Antibody Fv variants against a YdhG-like domain-containing protein

The binder covers a surface of strands, loops and a helix edge on a YdhG-like domain-containing protein from Propionibacteriaceae. Aromatic side chains make up one part of this site, and a positively charged loop makes up another. All structures and binding changes here are computed predictions, not measurements.

Target sequence: MAENKPQTVDEYVESVPAASREHFDELRRLARESLPAATEVLGYGILGYQVPGRKGRAYISGWRDHVAIYPIPGDDELAAELAPFQRGKGTLWFTLTEPLPAELIRRTLRALLG

Starting Fv: VH: QVQLQESGPGLVKPSETLSLTCTVSGFVEIAAENHWVRQAPGKGLEWLGVIDTLGKTLYNTPFTSRLTISVDTSKNQFSLKLSSVTAADTAVYYCARTDEEGDTHWGQGTLVTVSS VL: EIVLTQSPDFQSVTPKEKVTITCRASQSVMLNLHWYQQKPDQSPKLLIKHATTLASGIPSRFSGSGSGTDFTLTINSLEAEDAATYYCQQAFSSVDTFGQGTKLEIK

A model of the two together, with the target as the first chain:
Amino acid sequence: MAENKPQTVDEYVESVPAASREHFDELRRLARESLPAATEVLGYGILGYQVPGRKGRAYISGWRDHVAIYPIPGDDELAAELAPFQRGKGTLWFTLTEPLPAELIRRTLRALLG
Amino acid sequence: QVQLQESGPGLVKPSETLSLTCTVSGFVEIAAENHWVRQAPGKGLEWLGVIDTLGKTLYNTPFTSRLTISVDTSKNQFSLKLSSVTAADTAVYYCARTDEEGDTHWGQGTLVTVSS
Amino acid sequence: EIVLTQSPDFQSVTPKEKVTITCRASQSVMLNLHWYQQKPDQSPKLLIKHATTLASGIPSRFSGSGSGTDFTLTINSLEAEDAATYYCQQAFSSVDTFGQGTKLEIK
């Protein structure tokens, strides 16, 4: 809650908890690689990706015990593969004790904005 | 600490629109799922719907034609409108907000009575 | 719609005993099952999130177990203040649902 007011992307990235630093940096790398036309923006107090002229958004975030992607893509087949990571209606939750499923994440990010 | 407070009329006439607002203390543009839930007197909890930070809504099936949930981030508020109410819509209405850590915070609830 | 069926509907229990409440989902909800406590004239209070994780500020005598379709809430030494109605909730599908509730009373 107190950390929801970074003013820039760099400030948000700097604020990511140390425990999730490695996973978050990997997630950010995957996002940049998967979404070469997107720009990084600050939205809802976390790191967002948008393509100028499009309305779609994807968000990534780092927390004390997980990293996340928001929202879940609408493709039914992909959403079924993502079900083990689903929390709530639209959040993909990745525990810090497992490697990120990189190919699944690339497919997810491309489906949200690619 | 996040706190939620429901507000709106406690008495609504049949066939009219029930309108409620939830004010969130510390509601900054944070990824969250904002819910409306109701409880008829002496009954269990009934989920009505949700609006997320992107403005995407999902409604419980019986309410899809009558329910609108909206958010106003400039006022730290989200709202419920339920049209064409009947006595069956008499209930305590709760707003609730689920944060990115999966914790859900609830308002105090407000009784809405549908009566002539 | 995913139907959640709790058991039992009602239980009268003695302080310091272990209490078990079950929740069965009509189809898998993975770990997206939450437990709430509601006392008379109060809002629901989150006890367990994501099937097994204790919510912030909740005493360690509460625990949750299960995944998929079969879930259990356990109170490992009942205290008098635990008299309440308990609900499970799934948040996996596009429509959330609650169980019908389990009322605990103290003998």

Numbering runs sequentially along each chain, with no antibody scheme applied. Binder residues are marked VH or VL, and unmarked residues belong to the target. At the start, VH meets Tyr44, Trp63 and Tyr70, while both chains contact the loop from Gln86 to Gly90. Each variant is built on and compared with the baseline, the best design so far.

With VH Ile30Tyr in place, the binder is predicted to roughly match the baseline. The CDR-H1 isoleucine only grazes Tyr44, whereas tyrosine rests against Pro6 and Gly45. These new contacts bring no clear benefit, and the substitution is not kept.

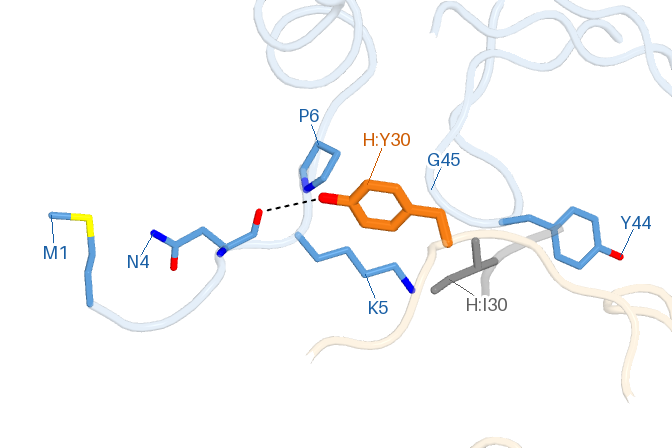
VH Ile30Tyr, with the old side chain in gray, the new one in orange, and target residues including Pro6, Tyr44 and Gly45 in blue. Dashes in these pictures mark polar contacts in a single prediction; a bond that most other predictions lack is treated as absent in the text.

What VH Glu33Gln and VL His50Asp do together is sharply reduce predicted binding. VH Glu33, in CDR-H1, lies against Gly88 and Lys89 and hydrogen-bonds to the backbone of Lys89 and Gly90; glutamine retains only the packing on Lys89. VL His50, in CDR-L2, sits against Arg87 and Trp93, while aspartate finds no lasting partner. Two VL hydrogen bonds to Gln86 also disappear, so the damage seems spread along the loop. The pair is dropped.

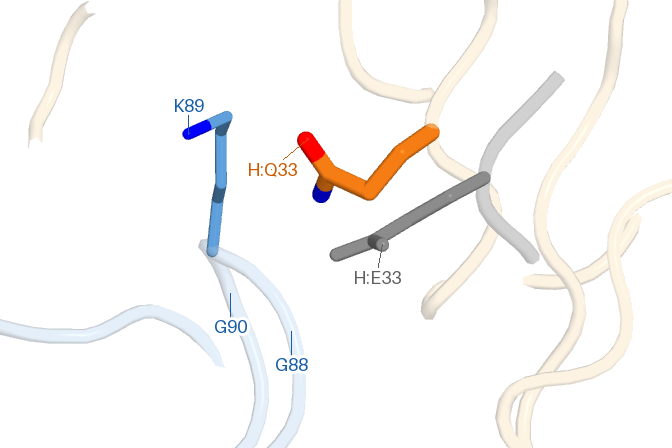
VH Glu33Gln beside target Gly88, Lys89 and Gly90.

The VH Glu100Asp change is about neutral for modelled binding. Both acids pack against Trp63 from CDR-H3, but the backbone hydrogen bond from this position to His66 is missing with aspartate. That bond apparently adds little, and the baseline stands.

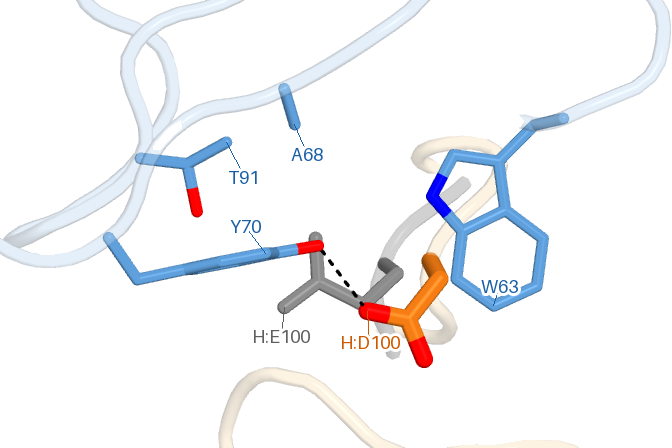
VH Glu100Asp with target Trp63, Ala68, Tyr70 and Thr91.

With VH Glu29Ile and VH Ile30Phe in place, the binder is expected to underperform the baseline. Isoleucine reaches Trp63 where glutamate has no stable contact, and phenylalanine exchanges a glancing touch on Tyr44 for packing against Lys5. The binder also shifts on the target, which suggests that this more hydrophobic CDR-H1 fits the original arrangement poorly. Neither substitution is kept.

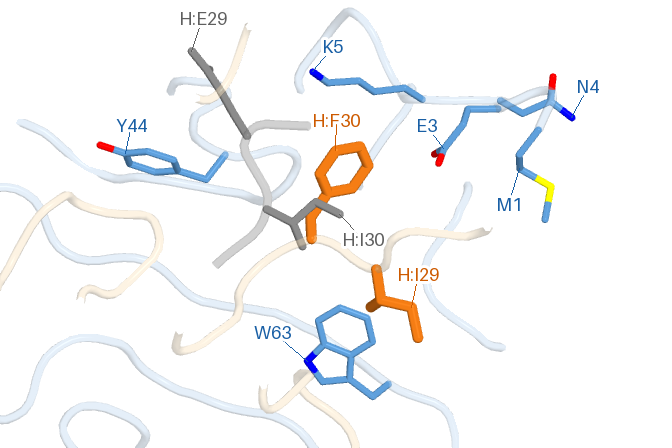
VH Glu29Ile and VH Ile30Phe with target residues including Lys5, Tyr44 and Trp63.

What VL Asp96Phe does, basically, is cut predicted binding by a large margin. The CDR-L3 aspartate forms a salt bridge with Lys89. Phenylalanine can lie against the lysine but offers no opposite charge, probably leaving its ammonium group poorly compensated within the interface. This single substitution makes a direct case for the aspartate, which stays.

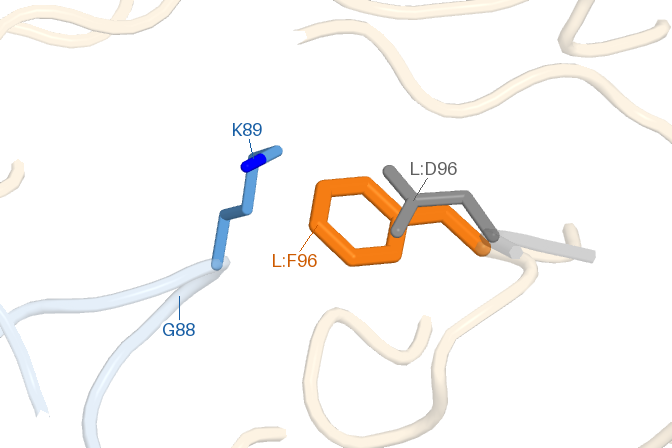
VL Asp96Phe next to target Gly88 and Lys89.

The VH Leu54Trp change makes little difference to computed binding. In CDR-H2, leucine contacts Tyr44 and Tyr70, and tryptophan contacts Tyr59 and Tyr70. The hydrogen bond from VH Asp52 to Tyr70 is lost as well. The larger ring seems to trade one aromatic neighbor for another without net gain, so leucine remains.

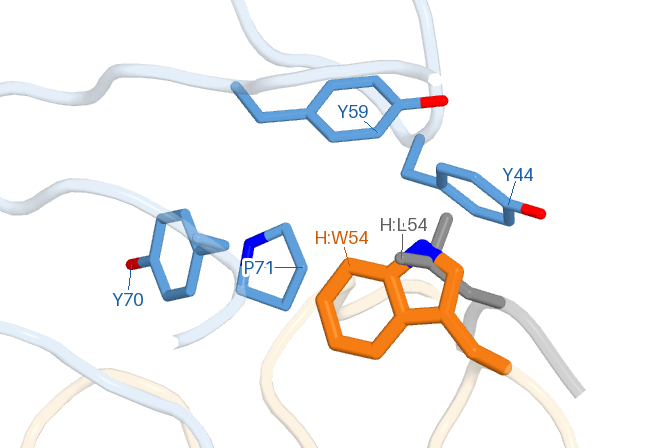
VH Leu54Trp among target Tyr44, Tyr59, Tyr70 and Pro71.

With VH Asp52Tyr and VH Glu100Val in place, the binder is predicted to fall behind the baseline. The CDR-H2 aspartate both touches and hydrogen-bonds to Tyr70, whereas tyrosine leans on Lys89. Valine preserves the Trp63 packing and the backbone bond to His66, and VH Glu101 gains a salt bridge with Arg64. The contacts point toward the tyrosine as the cause, though the pair does not isolate it. Both are set aside.

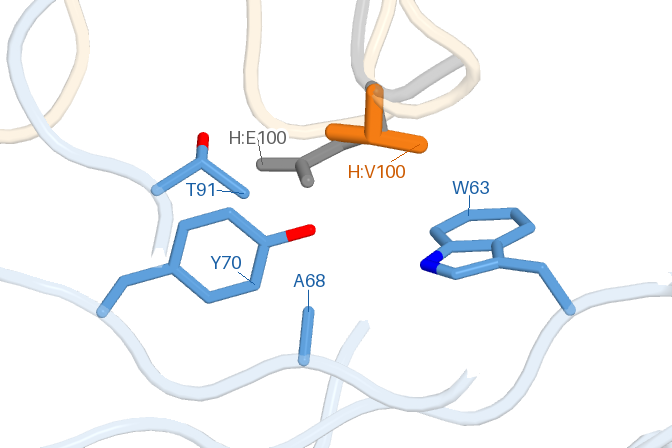
VH Glu100Val with target Trp63, Ala68, Tyr70 and Thr91.

What VH Ile30Pro and VL Ala91Asp do is leave predicted binding about where it is. Proline settles against Tyr44 and Ile46. In CDR-L3, alanine only skims the target loop, while aspartate makes a backbone hydrogen bond to Lys89. VH Glu100 gains hydrogen bonds and VH Asp52 loses its bond to Tyr70. The contacts do not explain the lack of a net gain, and the baseline is unchanged.

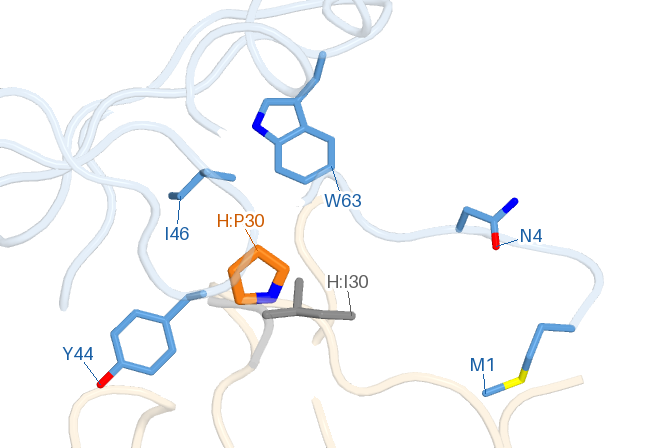
VH Ile30Pro with target residues including Tyr44, Ile46 and Trp63.

The combined VH Glu33Trp and VL Phe92Gln change badly hurts modelled binding. In the baseline, the glutamate holds the loop backbone, and the CDR-L3 phenylalanine covers Ala83 and Gln86 while its backbone bonds to Gln86. The variant cannot be placed reliably on the target, so its contacts are unknown. A bulky indole may crowd the loop, and losing the phenyl ring may also cost packing. Neither is retained.

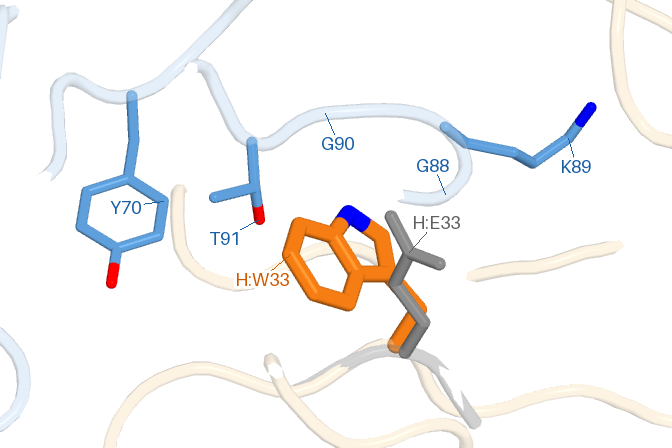
VH Glu33Trp with target Tyr70 and the loop from Gly88 to Thr91.

With VH Glu33Gln alone in place, the binder is expected to underperform the baseline. Glutamine is nearly the same size as glutamate, yet it only brushes Lys89 and Gly90 and loses the bonds to their backbone. A carboxylate probably suits the backbone NH groups of this basic loop better than a neutral amide does. The loss is smaller than with VL His50Asp added, suggesting that the histidine also contributes. Glutamate stays.

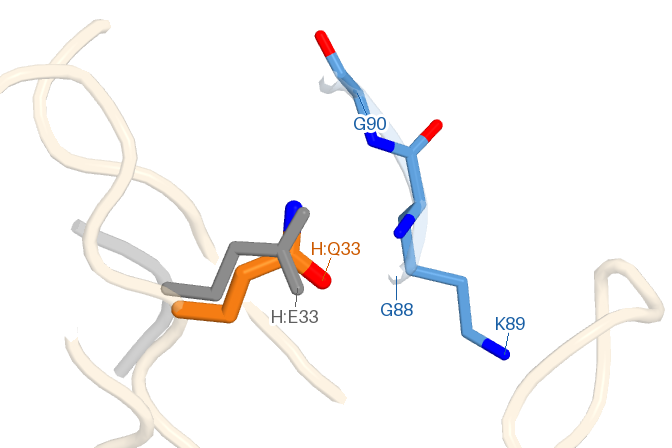
VH Glu33Gln against target Gly88, Lys89 and Gly90.

What VL Asn32Glu and VL Phe92Tyr do is greatly weaken predicted binding. The CDR-L1 asparagine hydrogen-bonds to the backbone of Gln86 and Gly88, but the longer glutamate hardly meets the loop. Tyrosine likewise keeps only faint contact with Ala83 and Gln86, losing the phenylalanine's packing and backbone bond. Extra negative charge near Arg87 apparently cannot make up for a poorer fit, and the pair is discarded.

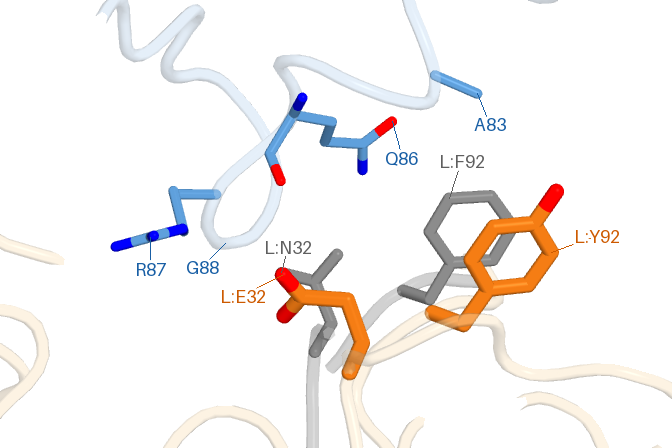
VL Asn32Glu and VL Phe92Tyr with target Ala83, Gln86, Arg87 and Gly88.

The VH Thr53Phe change greatly helps computed binding. Threonine in CDR-H2 touches Tyr44 alone, while phenylalanine packs against both Tyr44 and Tyr70. A broad nonpolar ring plausibly buries more of these tyrosines than a small polar side chain can. The gain comes despite the loss of the VH Asp52 hydrogen bond to Tyr70. This variant becomes the baseline.

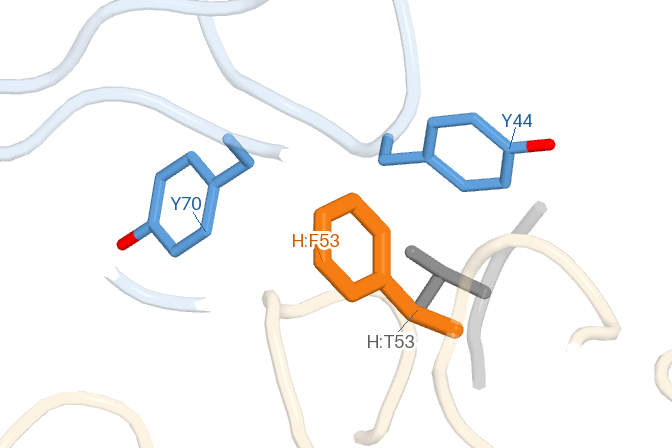
VH Thr53Phe with target Tyr44 and Tyr70.

With VH Glu33Asp and VL Met30Tyr in place, the binder is predicted to roughly match the new baseline. Aspartate keeps the charge but seems too short to hold Gly88, Lys89 and Gly90. In CDR-L1, tyrosine extends the methionine's contact with Ala83 to Pro84. Elsewhere, VH Glu100 gains hydrogen bonds to His66 and Tyr70, and VL His50 leaves Trp93. Gains may offset losses, or the retained charge may be enough. Neither substitution is carried forward.

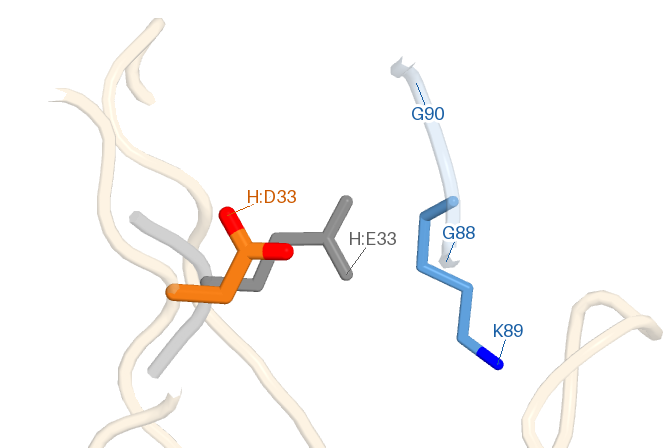
VH Glu33Asp beside target Gly88, Lys89 and Gly90.

What VH Leu58Trp and VL Ala91Asp do together is boost predicted binding. Like leucine, the CDR-H2 tryptophan lies against Lys89, but it offers the lysine a broad aromatic face. Aspartate again replaces the alanine's marginal contact with a backbone hydrogen bond to Lys89. VH Val50 now meets that lysine too, and VH Phe53 reaches Ile46. Better enclosure of Lys89 is a plausible explanation, although neither substitution is tested alone. Both enter the baseline.

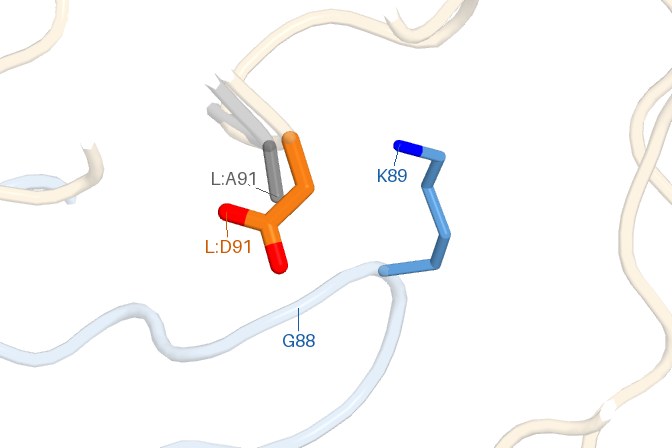
VL Ala91Asp next to target Gly88 and Lys89.

The paired VH Ala31Val and VH Glu101Ile change helps modelled binding. Alanine in CDR-H1 touches Tyr70, and the branched valine reaches Ile46 and Trp63 as well. In CDR-H3, isoleucine gives up the glutamate's salt bridge with Arg64 and only grazes Arg64, Asp65 and Trp93. VL Met30 gains contact with Pro84, and VL Leu31 with Arg87. The added packing appears to outweigh any cost of the lost bridge, and both substitutions are kept.

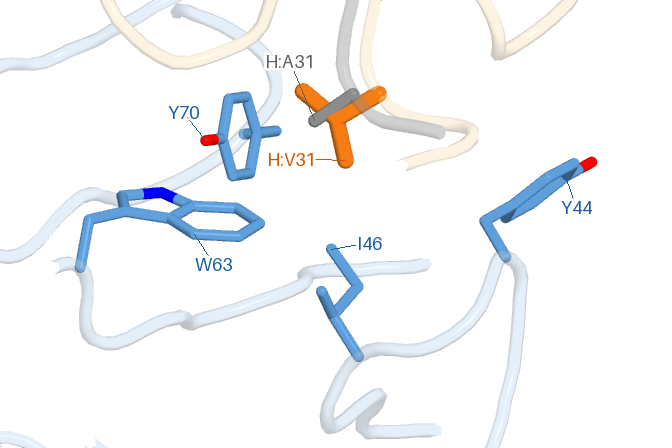
VH Ala31Val among target Tyr44, Ile46, Trp63 and Tyr70.

The best design overall carries VH Ala31Val, VH Thr53Phe, VH Leu58Trp, VH Glu101Ile and VL Ala91Asp. It is predicted to bind far better than the start, and its interface is modelled with confidence.

Final Fv: VH: QVQLQESGPGLVKPSETLSLTCTVSGFVEIVAENHWVRQAPGKGLEWLGVIDFLGKTWYNTPFTSRLTISVDTSKNQFSLKLSSVTAADTAVYYCARTDEIGDTHWGQGTLVTVSS VL: EIVLTQSPDFQSVTPKEKVTITCRASQSVMLNLHWYQQKPDQSPKLLIKHATTLASGIPSRFSGSGSGTDFTLTINSLEAEDAATYYCQQDFSSVDTFGQGTKLEIK

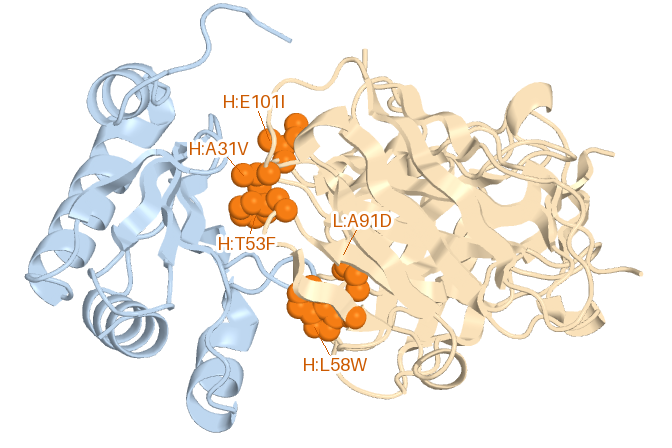
The whole final complex, with the target in pale blue, the binder in pale orange, and side chains that differ from the start as orange spheres.

The predictions favor nonpolar cover over the patch formed by Tyr44, Ile46, Trp63 and Tyr70. An aromatic ring at VH position 53 has the clearest support, and a compact branched residue at VH position 31 is favored as part of a pair. Bulk alone is not rewarded, since larger rings at VH positions 30 and 54 bring no gain.

On the loop from Gln86 to Gly90, the predictions favor an acid at VL position 96 to pair with Lys89 and another at VH position 33, where glutamate reaches the target backbone. VH Trp58 and VL Asp91 are jointly favored around the same lysine. VL Asn32 supplies a short amide for backbone bonds, and VL His50 and VL Phe92 supply rings for packing, though the evidence for these three comes from paired substitutions. The changes to avoid are those that neutralize the acids at VH 33 and VL 96 or loosen the VL hold on this loop. By contrast, the hydrogen bond to Tyr70 and the salt bridge to Arg64 appear expendable when packing improves.